# Antibody Fv substitutions against a CSD domain-containing protein

The target was a CSD domain-containing protein from Gammaproteobacteria.

Target sequence (residues named without a prefix): MLEGTVKWFNNPKGYGFIQAQEATENQDVLIHYSVIEMEGFKTLKAGQSVQFEIGQGPKGLIATKVIPGNSGEQSGDKQGDTPASREESLPA

Starting Fv (heavy chain H: and light chain L:, each numbered sequentially): VH: QVQLVQSGAEVKKPGASVKVSCKASGYTFTNSDSHWVRQAPGQGLEWMGYISFYNGETKYHQNFKDRVTMTRDTSISTAYMELSRLRSDDTAVYYCARHDILLLIPDALAYWGQGTTVTVSS VL: DIVMSQSPSSLSASVGDRVTITCKSSQSLDESDYSWLTLAWYQQKPGKSPKLLIYWTDTRESGVPDRFSGSGSGTDFTLTISSLQPEDFATYYCQQSKDDTTFGQGTKLEIK

In silico complex, binder last:
Amino acid sequence: MLEGTVKWFNNPKGYGFIQAQEATENQDVLIHYSVIEMEGFKTLKAGQSVQFEIGQGPKGLIATKVIPGNSGEQSGDKQGDTPASREESLPA
Amino acid sequence: QVQLVQSGAEVKKPGASVKVSCKASGYTFTNSDSHWVRQAPGQGLEWMGYISFYNGETKYHQNFKDRVTMTRDTSISTAYMELSRLRSDDTAVYYCARHDILLLIPDALAYWGQGTTVTVSS
Amino acid sequence: DIVMSQSPSSLSASVGDRVTITCKSSQSLDESDYSWLTLAWYQQKPGKSPKLLIYWTDTRESGVPDRFSGSGSGTDFTLTISSLQPEDFATYYCQQSKDDTTFGQGTKLEIK
């Protein structure tokens, strides 16, 4: 897992970018809400800490998994045991 | 492969409602938004809105917000679009369309249904 | 709404020709400092559903031949077909997704 911060996230559209400085060779990392591991509506804030995994996309790095850090006021660390995923979620 | 199969053609009178269904197969229901786009005869594409399969949230284009309702049934992988108070200028082909979550492409519509012709005539 | 204006509205061309279709938006399609996120191109043949060709301004969808290319930023975007094939005669639409979704009015490409 790499560590970084959210550059910005467009909540209505569900996408944004992460920055991790030298960890990603100063490349921004595209993030879609579907790879965010949190409960409820998947959202991020500019400046929020995250842990993430990367892959190569057509425009550069993409996030393949994102775990919100516990330093901002994130949801996701207080709910039940059923994390969101790309596949159909198990019942909560 | 992914397929979106829509319900059959409809003929309606002005003032009626129509409900079009769109069943997805080969596709995880909860990982994309379902968009609806219509095309009047000889005209271009007109976006109507979407419904999130994840949480059921909708966004409707201003031109339709008072007359359109989008719903989904996750148990049968089906999205629905209902347009009420039909007028003759609602005569069009109605498409459902979806993005592919594996491509991480917001609002680019990779999969399209075959279209449903709705004719509104007095 | 962001209005998308395509040019030309129609075009006649021969197999082997190079064709350029332009799309102008009424507002910048830039999303923050990214100029490419919110523009796509579609192909539609008579009686058929639209088919995604290009997303993110210049990225080809899987299975789309490399004779199709996209470019542009801000308010001005271009779809280019470098050497027309018989199967390329269709109507082409641009799409913005910055504010809701709006399609251009279409460009009909016909065989000469």

All structures and binding changes were computed predictions, and none was confirmed by measurement.

## L:W36F and L:L37I

The L:W36F, L:L37I mutant's affinity was estimated to be far below that of its parent, the starting Fv. In the parent's CDR-L1, L:W36 lay against target K59 and L:L37 against Y15. Both replacements stayed hydrophobic, so side-chain size or shape may have mattered, but the mutant could not be placed reliably on the target.

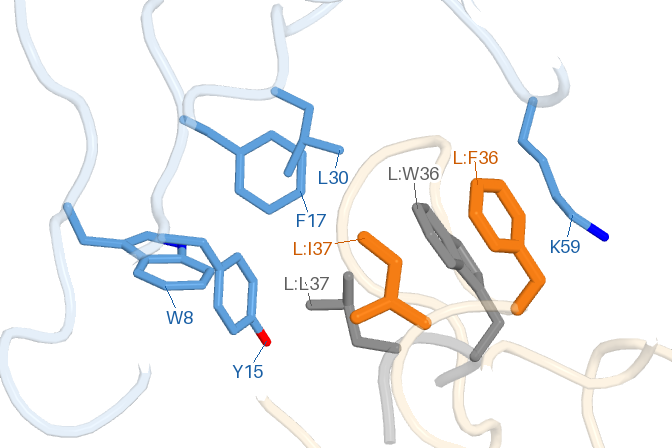
L:L37I and L:W36F near W8, Y15, F17 and K59, with old side chains gray, new ones orange and target residues blue. These views use one predicted model apiece and draw its polar contacts as dashes; the description keeps to bonds found in a majority of the models.

## H:T28I and H:N55L

Per the model, binding after H:T28I and H:N55L stayed about level with the parent. H:28 in CDR-H1 made no lasting contact as either residue. In CDR-H2, H:L55 settled against F41, which the asparagine had only grazed. That nonpolar contact brought no evident net benefit, and the parent was retained.

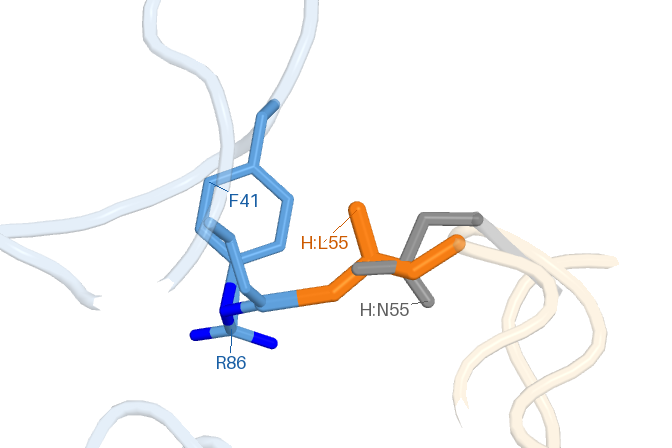
H:N55L beside target F41, with the old binder laid onto the new pose.

## L:E31V, L:D33E, L:W36D and L:D100V

Assessed together, L:E31V, L:D33E, L:W36D and L:D100V were predicted to underperform the parent. Beforehand, L:E31 hydrogen-bonded to N10 and touched Y15, L:D33 formed a salt bridge with K7, and L:W36 met K59; L:D100 in CDR-L3 had no stable partner. Valine could not supply the glutamate's hydrogen bond, but with four substitutions and no dependable pose, the cause remained open.

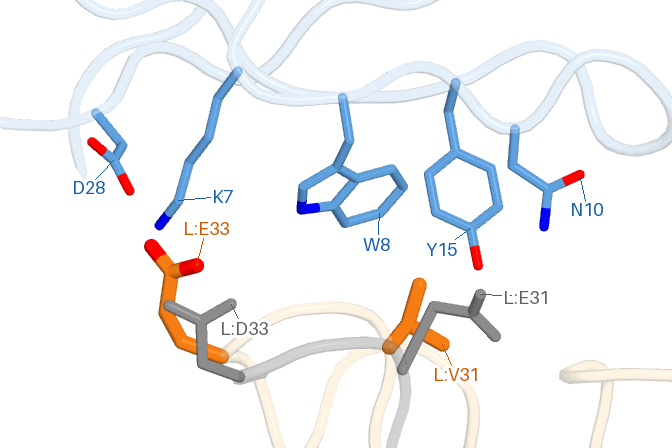
L:E31V and L:D33E, laid onto the parent's pose near target K7, N10 and Y15.

## H:N31D and H:Y54Q

For the mutant carrying H:N31D and H:Y54Q, predicted association was favored over the parent. H:N31 in CDR-H1 had made no consistent contact, whereas H:D31 rested against Y33 and formed a backbone hydrogen bond with it. In CDR-H2, H:Q54 exchanged the tyrosine's contact with K42 for packing against Y33 and F41. Engaging this aromatic patch plausibly explained the gain, and both substitutions were carried forward.

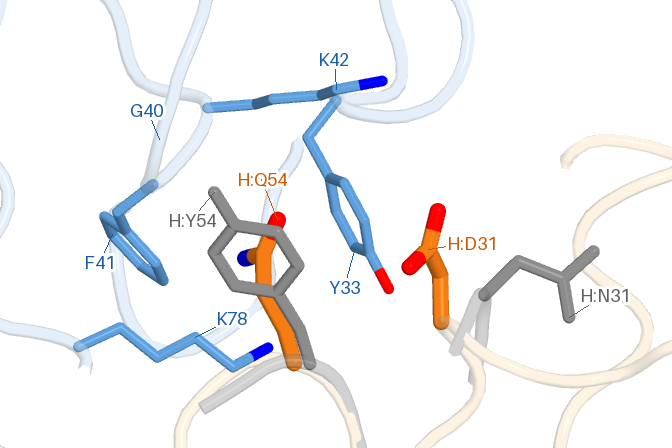
H:Y54Q and H:N31D near target Y33, F41 and K42, with the old binder laid onto the new pose.

## H:Q54W and L:W36E

The predicted outcome of H:Q54W with L:W36E was a large loss of affinity. The parent had used H:Q54 against Y33 and F41, and L:W36 against K59. Tryptophan may have crowded the first site, or glutamate, despite complementing the lysine's charge, may have lacked the surface needed at the second. No trustworthy pose emerged to test either idea.

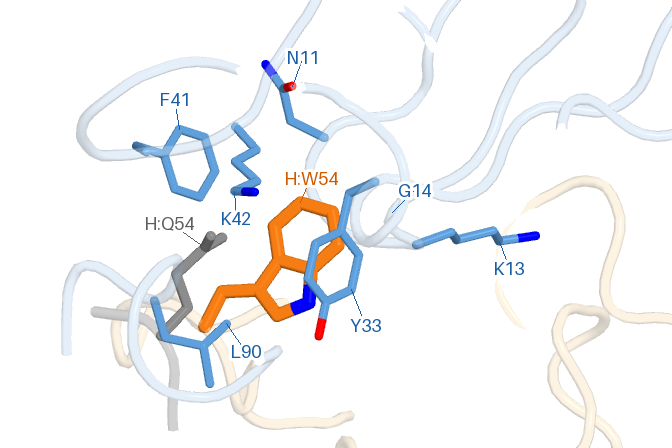
H:Q54W among target N11, Y33, F41 and K42.

## H:S52T and L:D33S

The H:S52T, L:D33S mutant was modelled as binding far less tightly than the parent. H:S52 in CDR-H2 had no regular target contact, while L:D33 paired with K7. Serine removed that charge and threonine added a methyl branch, but the resulting pose was too uncertain to assign the loss to either.

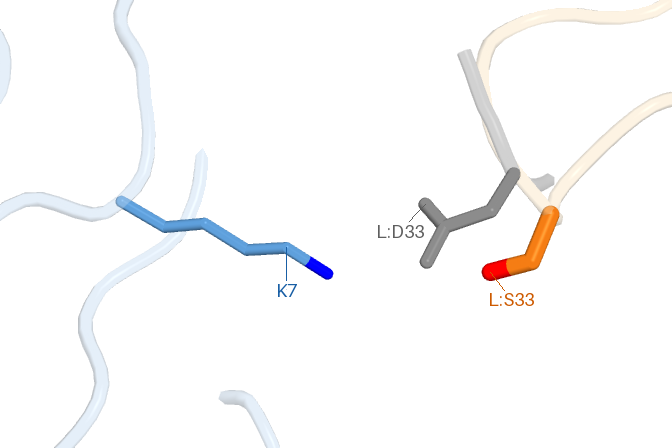
L:D33S near target K7, with the mutant laid onto the parent's pose.

## H:D107E and L:S35T

The H:D107E, L:S35T mutant's affinity was estimated to exceed the parent's. In the parent's CDR-H3, H:D107 hydrogen-bonded to Y15. In a shifted pose, H:E107 kept that bond, formed a salt bridge with K13 and packed against both residues, probably helped by its extra methylene. L:35 had no persistent contact before or after, so glutamate was the likelier contributor, although it was not tested alone. This mutant became the parent.

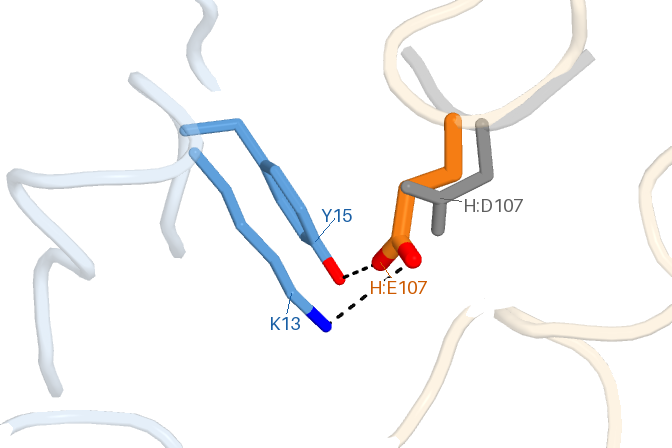
H:D107E beside target K13 and Y15.

## L:D33S and L:D58S

Per the model, binding after L:D33S and L:D58S fell sharply. The parent had salt bridges from L:D33 to K7 and from L:D58, in CDR-L2, to K59, although L:D33 also sat near the like-charged D28. Giving up both lysine partners at once may have been too costly, but the mutant had no reliable pose, and their separate worth was unresolved.

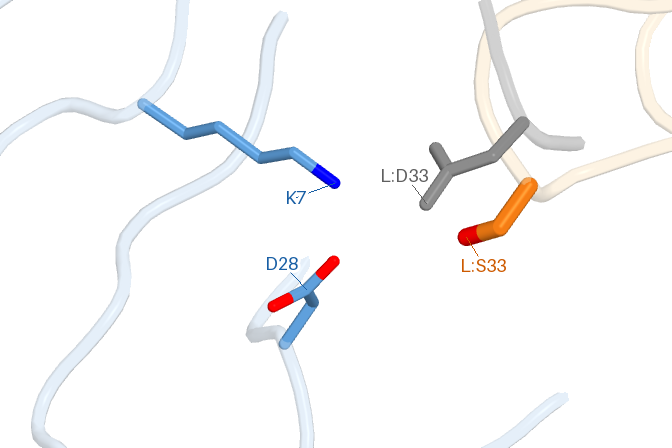
L:D33S near target K7 and D28, with the mutant laid onto the parent's pose.

## H:L104H and L:L37N

When assessed computationally, H:L104H with L:L37N underperformed the parent by a wide margin. H:L104 in CDR-H3 had covered target H32 and I62, and L:L37 had nestled against W8, Y15 and F17. Neither polar replacement held a contact. The binder moved, bringing H:I105 onto L30 but breaking the hydrogen bonds from L:Y34 to K7 and D28. Lost hydrophobic packing at one or both leucines was the probable cause.

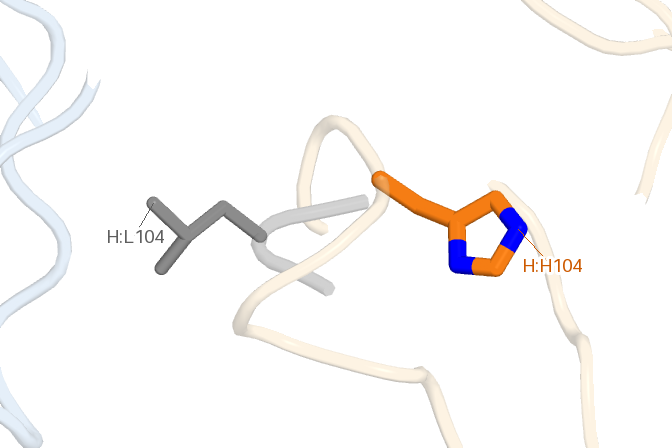
H:L104H, with the old binder laid onto the new pose and no target residue near enough to draw.

## H:I101T and H:E107I

For the mutant carrying H:I101T and H:E107I, computed association was disfavored relative to the parent. H:I101 in CDR-H3 had packed against target H32, Y33 and S34; the smaller, more polar threonine only brushed H32 and S34 in an altered pose. H:I107 kept none of the glutamate's contacts with K13 and Y15. Either loss could have contributed.

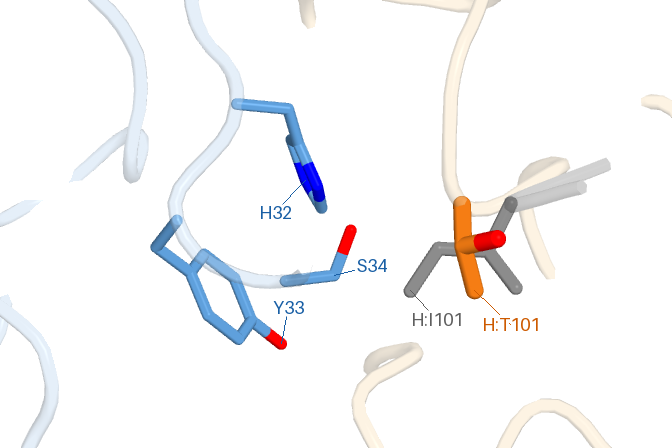
H:I101T beside target H32, Y33 and S34.

## H:N55E and H:E107I

For H:N55E with H:E107I, the prediction was a loss of affinity. H:E55 lay against F41 as the asparagine had. H:I107 still touched K13 but could form neither the salt bridge nor the hydrogen bond to Y15, and L:L37 left F17 as the pose changed. Two setbacks sharing H:E107I suggested that nonpolar contact could not replace the carboxylate.

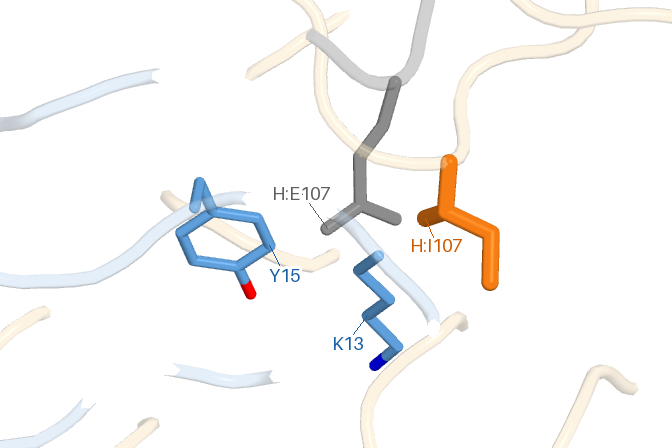
H:E107I beside target K13 and Y15.

## H:N55M and L:L37Y

The complex with the H:N55M, L:L37Y mutant was predicted to be much weaker than the parent's. H:M55 preserved the F41 contact, but L:Y37 merely skimmed Y15, where leucine had engaged W8, Y15 and F17. In the rearranged complex, L:W36 reached F17, while H:E107 lost its packing against K13 and Y15 and its hydrogen bond. Tyrosine was probably too bulky for the leucine's place among the rings.

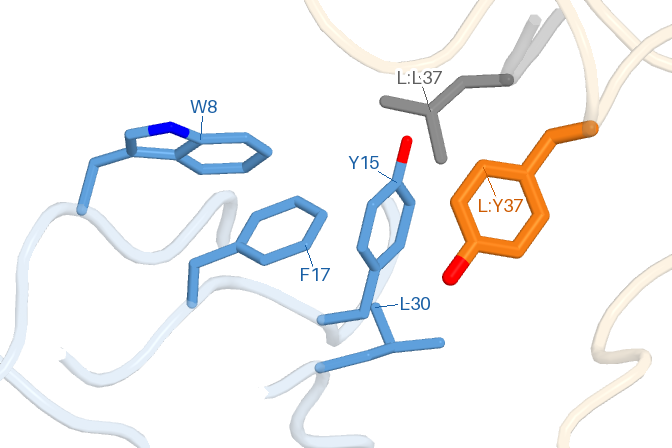
L:L37Y among target W8, Y15, F17 and L30.

## H:Q54R and L:W36Y

The H:Q54R, L:W36Y mutant's affinity was estimated to be lower than the parent's. With the pose displaced, H:R54 stayed against Y33 and F41 but gave up the glutamine's packing against K42 and hydrogen bond to its backbone, bonding to the N11 backbone instead. L:Y36 still met K59. The lost K42 contacts, a positive charge near that lysine, or the smaller ring at L:36 might have been responsible.

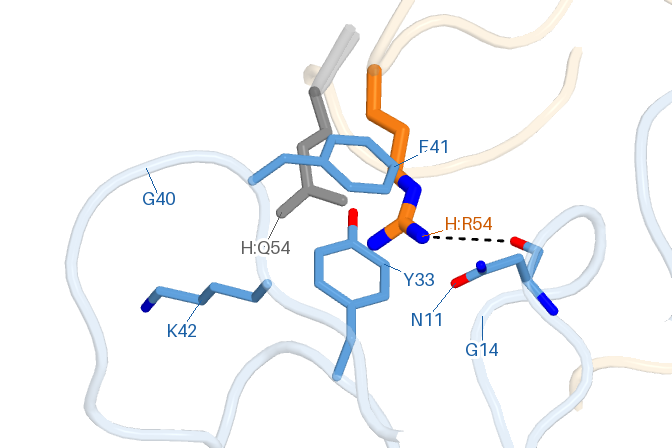
H:Q54R among target N11, Y33, F41 and K42.

## H:P106V, L:S32N, L:D33S and L:T59V

Per the model, binding after H:P106V, L:S32N, L:D33S and L:T59V rose above that of the parent, and all four were carried forward. The pose shifted, with H:V106 in CDR-H3 still against Y15 and L:N32 in CDR-L1 still against W8. In CDR-L2, L:V59 kept the threonine's P58 contact and added K59.

L:S33 only grazed K7, losing the salt bridge but also the like-charge pairing with D28. That relief and the added nonpolar packing may have helped, though no substitution was isolated. The K7 bridge was evidently dispensable here, so the earlier losses involving L:D33S probably depended on the accompanying substitutions.

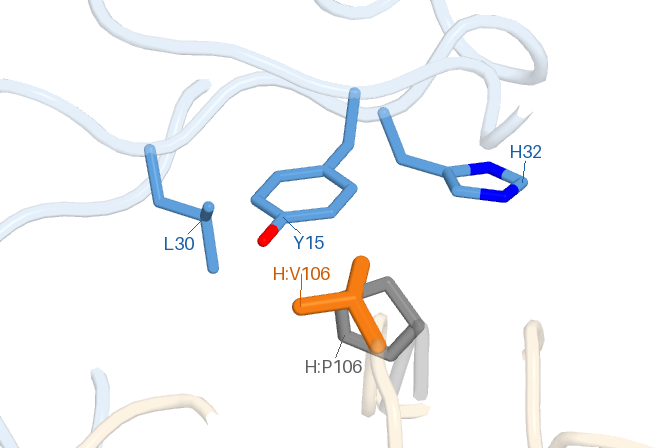
H:P106V near target Y15, L30 and H32.

## H:N55I and H:V106F

Assessed as a pair, H:N55I and H:V106F were predicted to underperform the parent. H:I55 maintained contact with F41, and H:F106 reached beyond Y15 to target L30 and H32. However, the binder repositioned, losing packing between H:E107 and K13, L:Y34 and D28, and L:L37 and W8. The larger ring may have gained its local contacts at the expense of the wider fit.

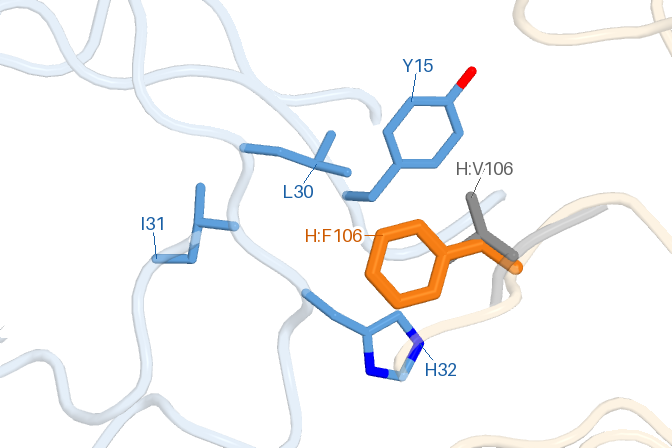
H:V106F near target Y15, L30 and H32, with the old binder laid onto the new pose.

## H:D31E, H:Q54Y, H:H99L and L:Y34S

For the mutant carrying H:D31E, H:Q54Y, H:H99L and L:Y34S, modelled association was strongly disfavored relative to the parent. H:E31 lost the backbone hydrogen bond and scarcely reached Y33. L:S34 retained only F17, forfeiting the tyrosine's hydrogen bonds to K7 and D28 and its packing against W8 and D28. H:Y54 kept the glutamine's contacts and added N11 and G14, while H:99 in CDR-H3 remained unengaged.

As the pose moved, L:W56 gained a backbone hydrogen bond with K59, but L:N32 and L:L37 left W8, and H:L104 left I62. The losses around W8 and Y33 probably outweighed the additions.

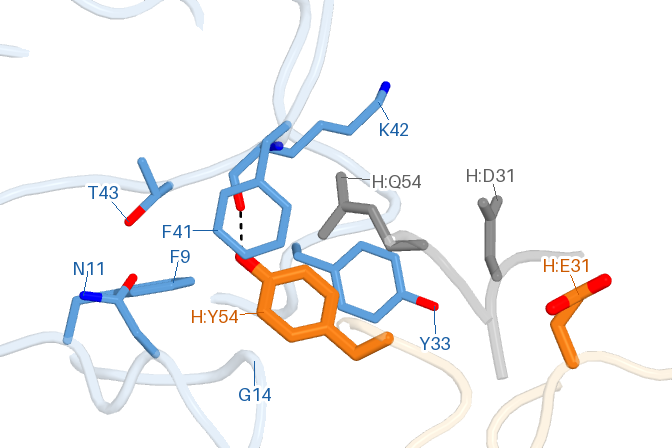
H:Q54Y and H:D31E near target N11, G14, Y33, F41 and K42.

## H:D33N, H:I101V, H:V106L and L:L37N

The predicted outcome of H:D33N, H:I101V, H:V106L and L:L37N was reduced affinity. In CDR-H1, H:N33 turned a marginal contact into a hydrogen bond to the P12 backbone. H:V101 stayed against target H32, and H:L106 extended from Y15 to L30 and H32. L:N37, however, again lost contact with W8, Y15 and F17.

The changed pose added packing by L:S33 and L:W36 but separated H:L104 from H32, and cost L:Y34 its K7 hydrogen bond and W8 contact. Losing the leucine at L:37 was a likely, though unisolated, cause.

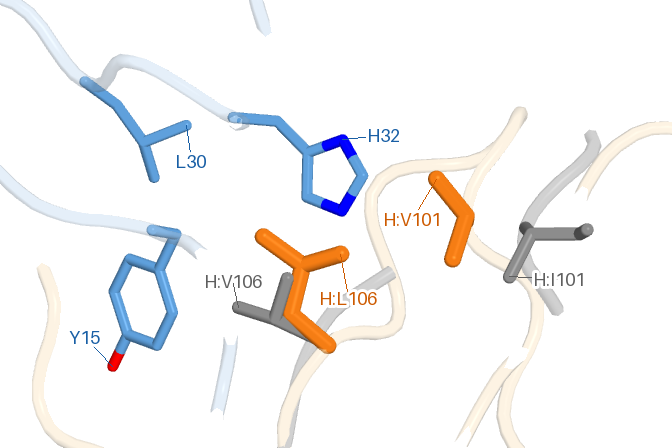
H:V106L and H:I101V near target Y15, L30 and H32, with the old binder laid onto the new pose.

## The best design and what the predictions favored

The best design combined H:N31D, H:Y54Q, H:P106V, H:D107E, L:S32N, L:D33S, L:S35T and L:T59V. It was predicted to bind far better than the starting Fv, with a confidently modelled interface.

Its sequence was: VH: QVQLVQSGAEVKKPGASVKVSCKASGYTFTDSDSHWVRQAPGQGLEWMGYISFQNGETKYHQNFKDRVTMTRDTSISTAYMELSRLRSDDTAVYYCARHDILLLIVEALAYWGQGTTVTVSS VL: DIVMSQSPSSLSASVGDRVTITCKSSQSLDENSYTWLTLAWYQQKPGKSPKLLIYWTDVRESGVPDRFSGSGSGTDFTLTISSLQPEDFATYYCQQSKDDTTFGQGTKLEIK

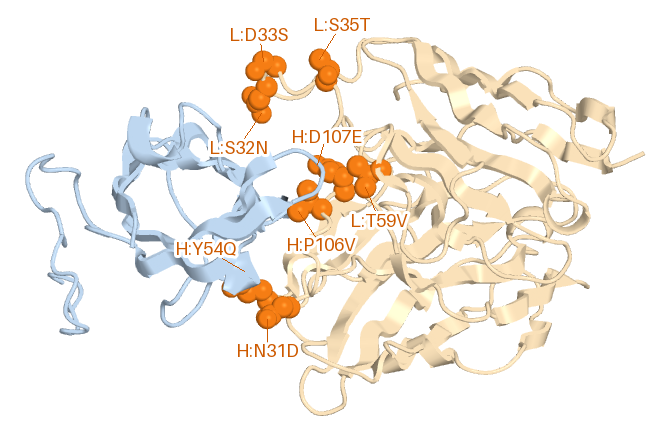
The whole final complex, with the target pale blue, the binder pale orange and side chains that differ from the start as orange spheres.

The predictions favored close-fitting side chains over the target's aromatic W8, Y15 and F17: leucine at L:37, a compact valine at H:106, and tyrosine at L:34, which also hydrogen-bonded to K7 and D28. Aliphatic H:I101 and H:L104 covered target H32, with the leucine also reaching I62. Around Y33, F41 and K42, the preferred pair was aspartate at H:31 and glutamine at H:54, combining packing with backbone hydrogen bonds.

Target K13 and K59 were best served by an acid together with packing surface. Glutamate at H:107 supplied both for K13, while L:D58 paired with K59 as L:W36, L:W56 and L:V59 lay against it. The final design needed no salt bridge to K7.

The predictions argued against polar or bulky replacements at L:37, larger residues at H:106, isoleucine at H:107 and replacing L:W36, and no mutant that varied H:55 improved. Because every mutant combined substitutions, these preferences remained inferences. Several mutants gained a local contact yet fared worse as established contacts elsewhere came apart, so the predictions favored additions that left the aromatic patch covered.